# Designing a minibinder against a flavin reductase like domain

The target is a flavin reductase like domain-containing protein.

Target sequence: MGFHEIKIQDFNLNPFTSTGKDWSLVTAGDENGINTMTVTWGMMGYLWRGPVISVYIRPTRYTKKFVDEQNCFSLSFFNGYKKELHVLGLKSGRDVDKIAEVGFNPIFLDGVPAFEEAKLVIVAEKLYIDDIKPENFIDKSIPEKLYTKEDPHIVYTGRVKKIYVKD

Starting binder: SVEEEKDFLSFLRQQLEVMERKKNGLPTEGMIVKSLDGHELDGEKMQMMMEMYLAVREQIADLEAKLQ

Computed backbone of the complex, before any changes:
Amino acid sequence: MGFHEIKIQDFNLNPFTSTGKDWSLVTAGDENGINTMTVTWGMMGYLWRGPVISVYIRPTRYTKKFVDEQNCFSLSFFNGYKKELHVLGLKSGRDVDKIAEVGFNPIFLDGVPAFEEAKLVIVAEKLYIDDIKPENFIDKSIPEKLYTKEDPHIVYTGRVKKIYVKD
Amino acid sequence: SVEEEKDFLSFLRQQLEVMERKKNGLPTEGMIVKSLDGHELDGEKMQMMMEMYLAVREQIADLEAKLQ
Repeated sequence: MGFHEIKIQDFNLNPFTSTGKDWSLVTAGDENGINTMTVTWGMMGYLWRGPVISVYIRPTRYTKKFVDEQNCFSLSFFNGYKKELHVLGLKSGRDVDKIAEVGFNPIFLDGVPAFEEAKLVIVAEKLYIDDIKPENFIDKSIPEKLYTKEDPHIVYTGRVKKIYVKD
Repeated sequence: SVEEEKDFLSFLRQQLEVMERKKNGLPTEGMIVKSLDGHELDGEKMQMMMEMYLAVREQIADLEAKLQ
């Protein structure tokens, strides 16, 4: 409700903390339904001659369905709310209304779902989808640890359309 | 505040204990873990848990180092 748009050039979160240990939420959907999940890694940068973000979603996550069905998704960052983010990373919206369980309040920014509780929201339009390929890793210990028993992540790279900051 | 960080560390240690037991196939009946309470663990849910497990271990290590 109390958000304002900033210029992309004024974005000032450190990507090495904000897309990692600070944790964030990837969210997608429309008026017929939304879903979210906690992400604990990600990428921000400049690719294909413009600002982009990438999120990494295992193919078995319920949120993947929502991201696949929509042109856009959001990535939300928070001051605090770590217990809520923990729950949102561990529970599936397939089984329970986890958004209501943690008491978060959905909103729409530029037609894309997000949450009142966020401090900053990036709205992105999907550009590129790819599979992480375990055979492509130079350091083989990585896929051995992460992808031997678990499905490789799907990579969603989106063009940053708008950035909203809590008033 | 330091108090909030200590509370969060305590919360994460409780979560980690349940995650460790589920990871090793041990009983978790009676343990309070909102995210795991009442849900079956299958391959999908195990993958979800493993991602958060690694993130939780990182947070605990950082908080322990900070708070000593």

None of these binders has been made or tested, so every structure and binding effect is a prediction.

## Helix 2 and the segments before it

Binder M52 rests against target W23, H86, G89 and L90. What does M52K do to binding?

Result: It impairs predicted binding, so the starting design remains the current lead. The variant has no reliable pose, perhaps because a charge sits poorly on this largely nonpolar patch.

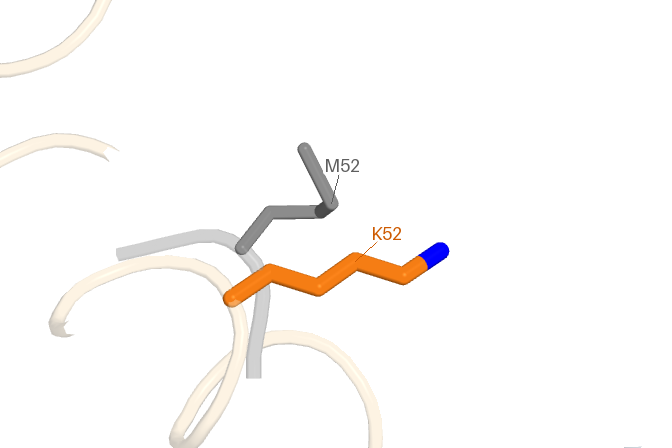
M52K, with the old binder (side chain gray) overlaid on the new pose (orange); target residues, otherwise blue, are too distant to appear. Throughout, dashed lines are the polar contacts of just the one model drawn; only those that persist from model to model count as bonds in the text.

Binder S35 and H39 only graze the target, while E44 touches target T60 and pairs with R94, and binder Q47 meets target R58 and E150. Is binding preserved, improved or reduced following S35W/H39W/E44N/Q47N?

Result: Reduced, in the prediction. The binder's placement is uncertain, and no single substitution can be blamed.

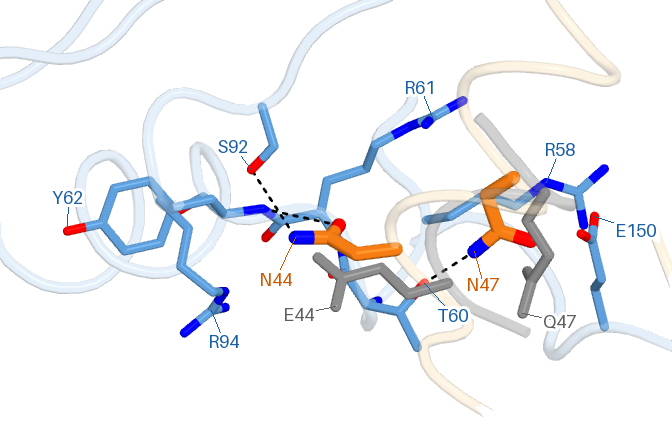
E44N/Q47N, with target residues including R58, T60, R94 and E150.

## Helix 1 and target H86

Binder Q15 lies against target H86 and hydrogen-bonds to it. Would the binder bind better or worse after Q15W?

Result: Better, as modelled, and this becomes the current lead. W15 covers target L90, a hydrophobic pairing that may explain the gain. The pose also shifts: binder F8 and L12 reach target H86, while binder E44 loses its salt bridge to target R94.

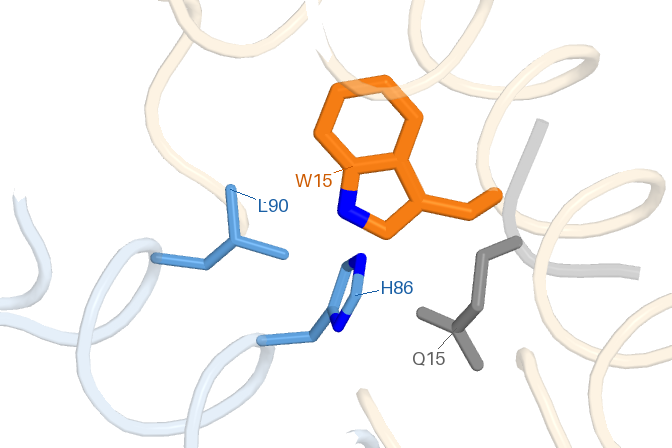
Q15W beside target H86 and L90.

Binder L12 now leans on target H86. Can you tell whether L12T improves or worsens binding?

Result: It greatly worsens predicted binding, leaving no dependable pose. Threonine is shorter, more polar and less suited to a helix, any of which could matter.

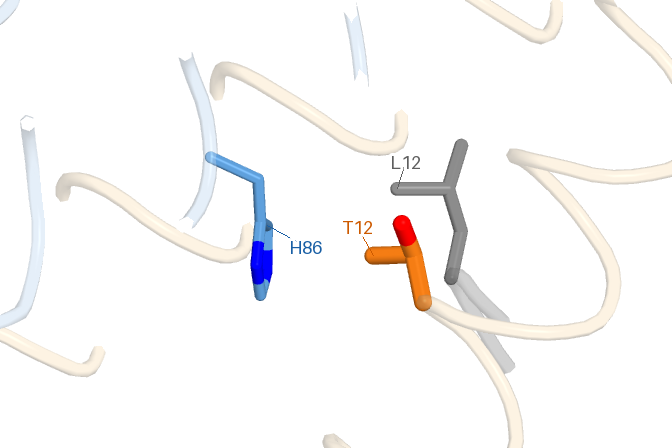
L12T beside target H86.

Binder D7 pairs with target K83, while binder L12 and W15 touch target H86 and L90, respectively. In helix 2, E51 meets target W41, pairs with R58 and hydrogen-bonds to H153, close to the like charge of E150. What does D7T/L12V/W15Y/E51D do to binding?

Result: It severely impairs computed binding, and no credible pose emerges. Removing one acid, shortening another and shrinking two packing groups may each contribute.

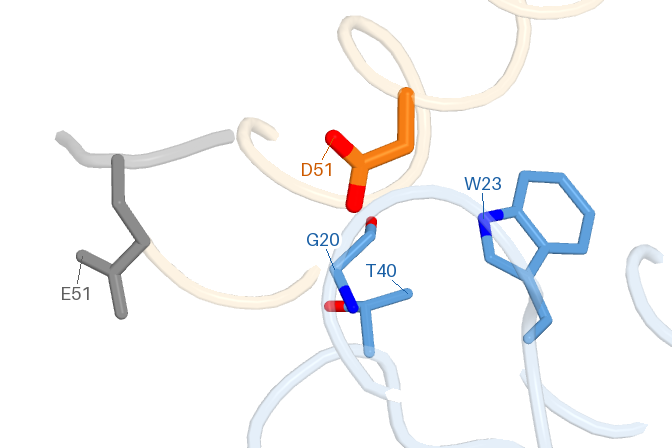
E51D, with the old binder overlaid on the new pose near target G20, W23 and T40.

## Helix 2 and the surface around target W23

In the current lead, M52 contacts target W23, G89 and L90, and binder A55 fits against target W23 and T40. Is binding preserved, improved or reduced following M52D/A55Q?

Result: Predicted binding is sharply reduced. The pose is unresolved, but burying an acid and crowding the alanine's space are both plausible costs.

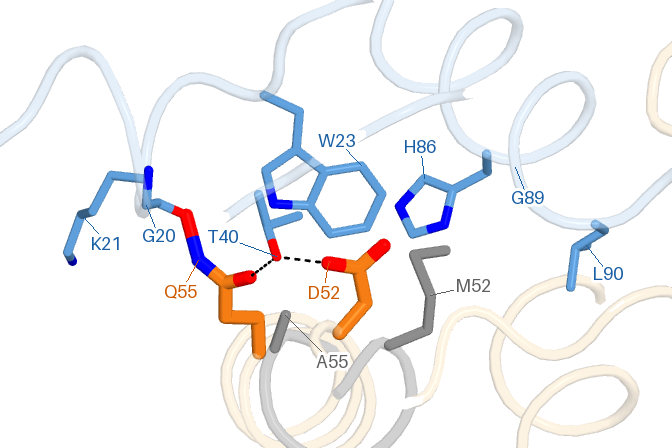
M52D/A55Q, with target residues including W23, T40, G89 and L90.

Binder F8 lies along target K82, K83 and H86. Binder E51 and E58 pair with target R58 and K21, respectively, and binder A55 meets target W23 and T40. Would binding be better or worse after F8S/E51L/A55E/E58K?

Result: Far worse, by prediction, with no trustworthy pose. The variant gives up a ring and two salt-bridging acids while enlarging a small residue, so the possible causes cannot be separated.

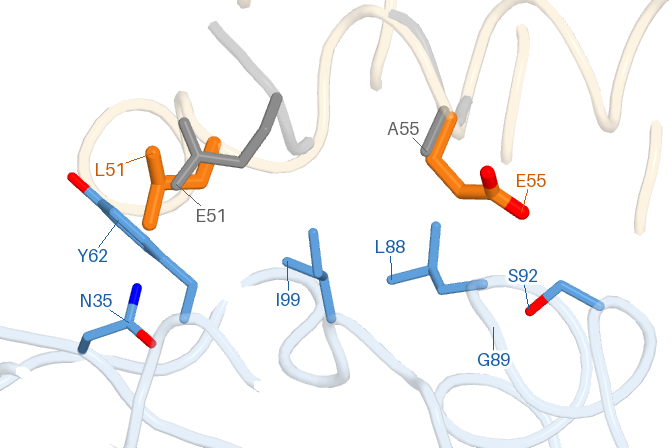
E51L/A55E, with the old binder overlaid on the new pose and target residues including Y62, L88 and G89.

Binder M52 still covers the patch at target W23 and L90, and binder E58 pairs with target K21. Does M52G/E58Q improve or worsen binding?

Result: It worsens modelled binding greatly, and the binder cannot be placed reliably. Glycine removes the packing side chain and may loosen the helix, while glutamine cannot form a salt bridge.

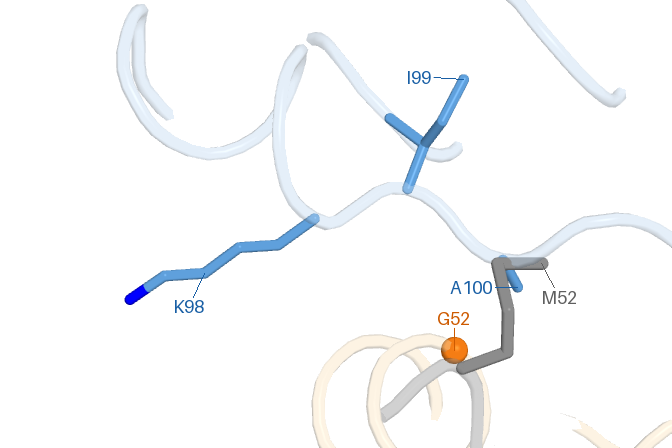
M52G, with the old binder overlaid on the new pose near target K98, I99 and A100.

Binder E58 pairs with target K21, and its neighbour Q59 touches target W23 and hydrogen-bonds to H86. What does E58Q/Q59I do to binding?

Result: It strongly impairs predicted binding. No convincing pose is found; losing both a charge and a hydrogen-bonding group may release this end of the helix.

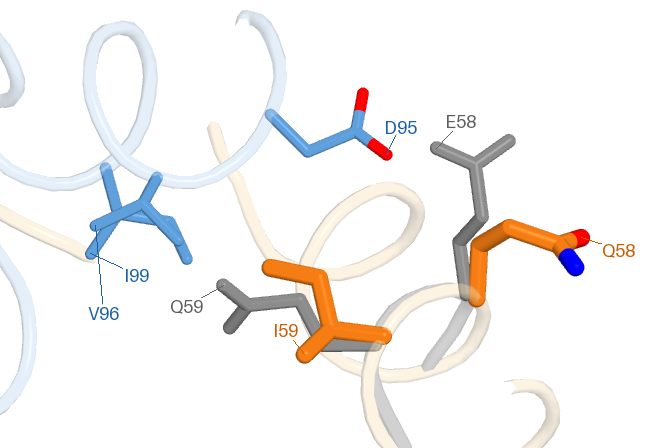
E58Q/Q59I, with the old binder overlaid on the new pose near target D95, V96 and I99.

## Both helices around target H86 and L90

Binder F8 contacts target K82, K83 and H86, and binder H39 touches target K83 and hydrogen-bonds to E84. Binder M50 meets target L146 and, through its backbone, E150, while binder M52 covers target W23, G89 and L90. Is binding preserved, improved or reduced following F8Y/H39L/M50E/M52Y?

Result: Improved, as computed, and all four substitutions join Q15W in the current lead. Both tyrosines hydrogen-bond to target H86 while retaining much of the earlier packing. Binder L39 reaches target V102, and E50 keeps the methionine's contacts. Rings with polar tips plausibly suit a histidine beside nonpolar surface, though no substitution earns the credit alone.

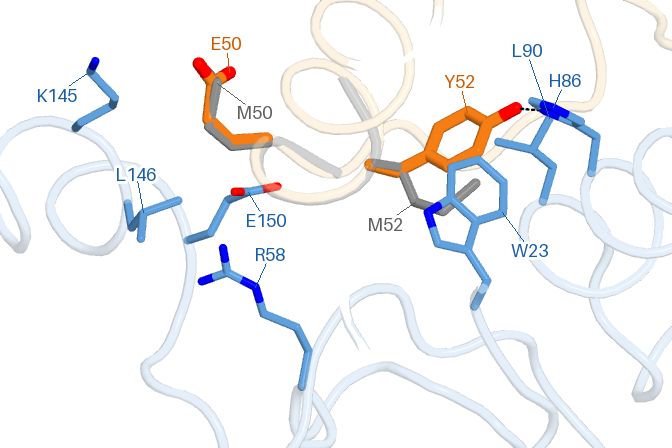
M50E/M52Y, with target residues including W23, H86, L90, L146 and E150.

Binder W15 rests on target L90. Would the binder bind better or worse after W15N?

Result: Worse, the prediction suggests. N15 only brushes target H86 and the pose shifts, supporting the idea that this position benefits from hydrophobic contact with target L90.

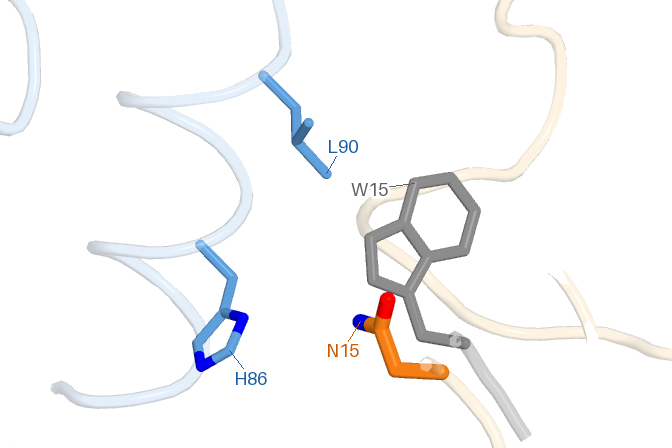
W15N beside target H86 and L90.

Binder Q59 touches target W23 and now hydrogen-bonds to the backbone of target K21. Can you tell whether Q59E improves or worsens binding?

Result: Neither; it is predicted to be about neutral, and the current lead stands. E59 stays against target W23, pairs with K82 and hydrogen-bonds to H86. Those gains may merely offset the lost backbone bond and the cost of stripping water from a charge.

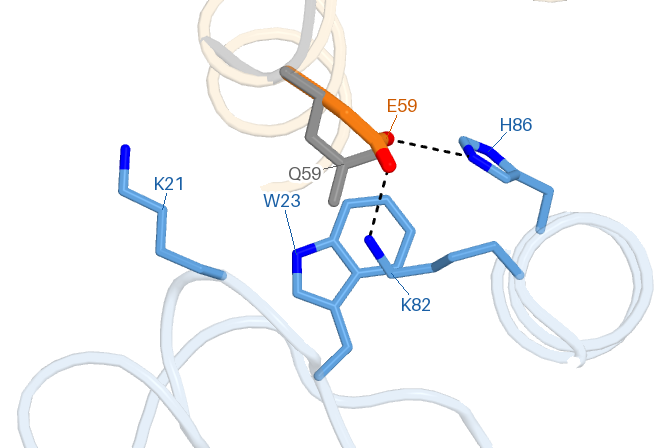
Q59E among target K21, W23, K82 and H86.

Binder Y8 lies against target K82, K83 and H86, hydrogen-bonding to the last, while binder M48 scarcely reaches target E150. What does Y8N/M48E do to binding?

Result: It impairs modelled binding. N8 only skims target K82 and K83, and binder E48 remains peripheral. The lost ring seems the likelier cause, although it is not tested alone.

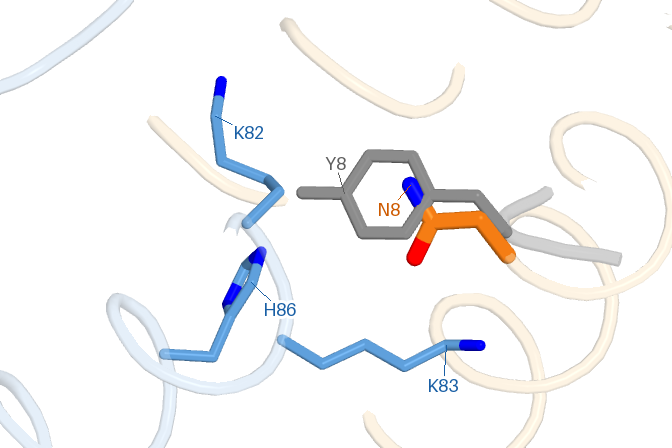
Y8N beside target K82, K83 and H86.

Binder Y8 hydrogen-bonds to target H86, and binder E58 pairs with target K21. Is binding preserved, improved or reduced following Y8F/E58R?

Result: Reduced, by prediction. F8 keeps the ring's packing without the hydrogen bond, and the binder's new arginine loses the salt bridge and hardly reaches target G20. Either missing polar interaction could matter.

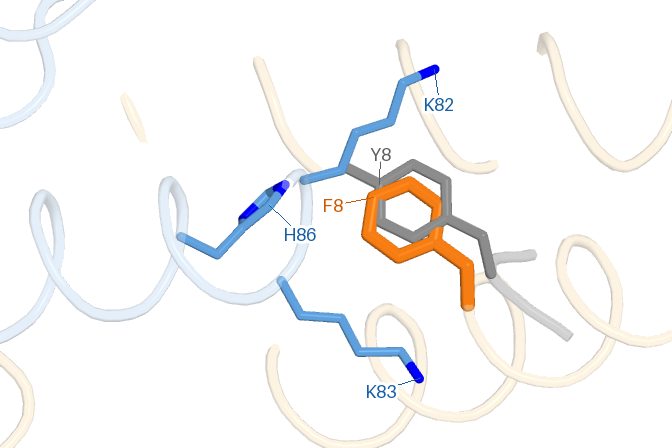
Y8F beside target K82, K83 and H86.

## The loop before helix 2

Binder M49 lies against target R58 and R61. Would binding be better or worse after M49D?

Result: Better, as computed, so M49D enters the current lead. D49 forms a salt bridge with target R61. This lone substitution suggests that an acid suits the arginine-rich patch better than a hydrophobic side chain does.

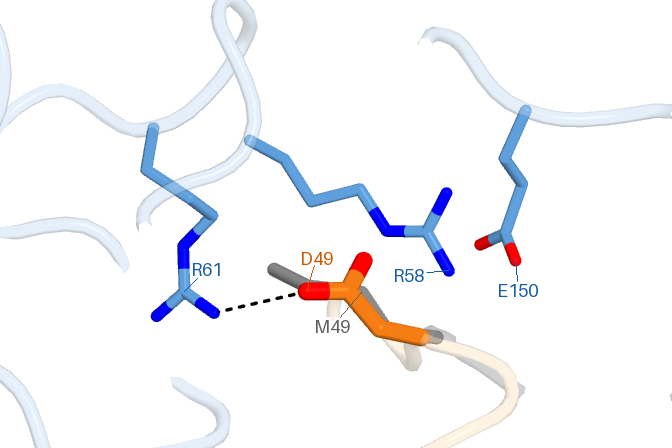
M49D near target R58, R61 and E150.

## The contact faces of the helices

Binder W15 covers target L90, while binder Q59 meets target W23 and the backbone of K21. Does W15I/Q59E improve or worsen binding?

Result: It improves predicted binding, and both substitutions are carried forward. I15 contacts target H86 as well as L90, and binder E59 again pairs with target K82 and hydrogen-bonds to H86. Binder Q47 also gains a hydrogen bond to the backbone of target K91. Q59E alone looks neutral in an earlier lead, which hints at a role for the compact isoleucine, but the two may act together.

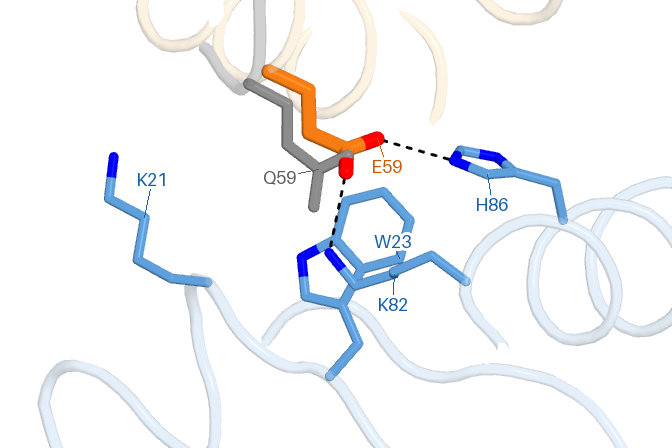
Q59E with target K21, W23, K82 and H86.

Binder E50 touches target K145 and L146, with a backbone hydrogen bond to E150. Binder Y52 now sits among target T40, H86, G89 and L90, hydrogen-bonding to H86. What does E50W/Y52T do to binding?

Result: It impairs computed binding, so the current lead stays. W50 keeps the same contacts, whereas T52 only grazes target L90. The lost tyrosine is the likelier explanation, though the pair is not separated.

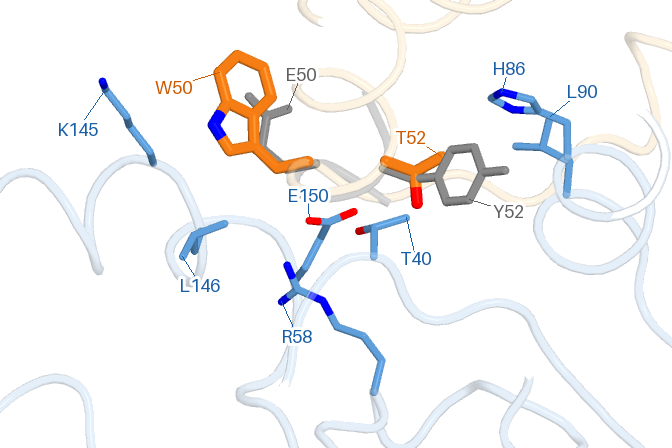
E50W/Y52T, with target residues including T40, H86, L90, K145 and L146.

## What the target wants from a binder

The best design carries F8Y/Q15I/H39L/M49D/M50E/M52Y/Q59E and is predicted to bind far better than the starting one, with a confidently modelled interface.

Final binder: SVEEEKDYLSFLRQILEVMERKKNGLPTEGMIVKSLDGLELDGEKMQMDEEYYLAVREEIADLEAKLQ

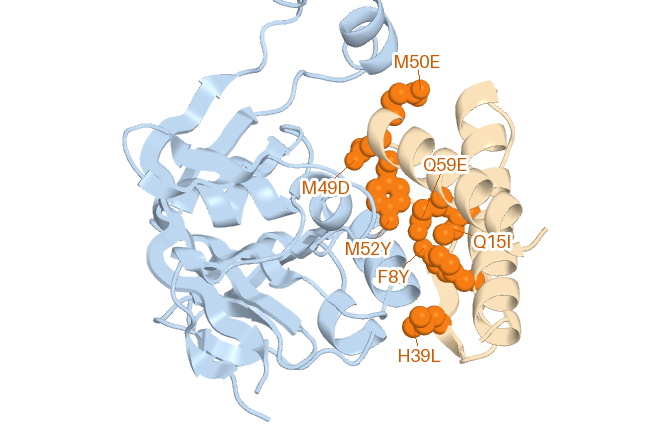
The final complex, with the target pale blue, the binder pale orange and side chains that differ from the start as orange spheres.

The predictions favor a binder that surrounds target H86 and covers neighbouring L90. Tyrosines at binder positions 8 and 52 supply both packing and hydrogen bonds, and position 15 does best with a hydrophobic side chain such as isoleucine. Leucine is favored over threonine at 12, and alanine at 55 fits against target W23 and T40.

Around this centre, the predictions favor acids facing the target's basic residues: binder D7 with target K83, D49 with R61, E51 with R58, E58 and D62 with K21, and E59 with K82. Only D49 shows a predicted gain by itself, and E59 shows that a new salt bridge need not bring one.

They disfavor a charged or small residue at binder position 52, a small polar one at 8 or 15, a larger polar one at 55, and replacement of E51 or E58. Most of these warnings come from combined substitutions, so they are less certain than those against M52K, L12T and W15N.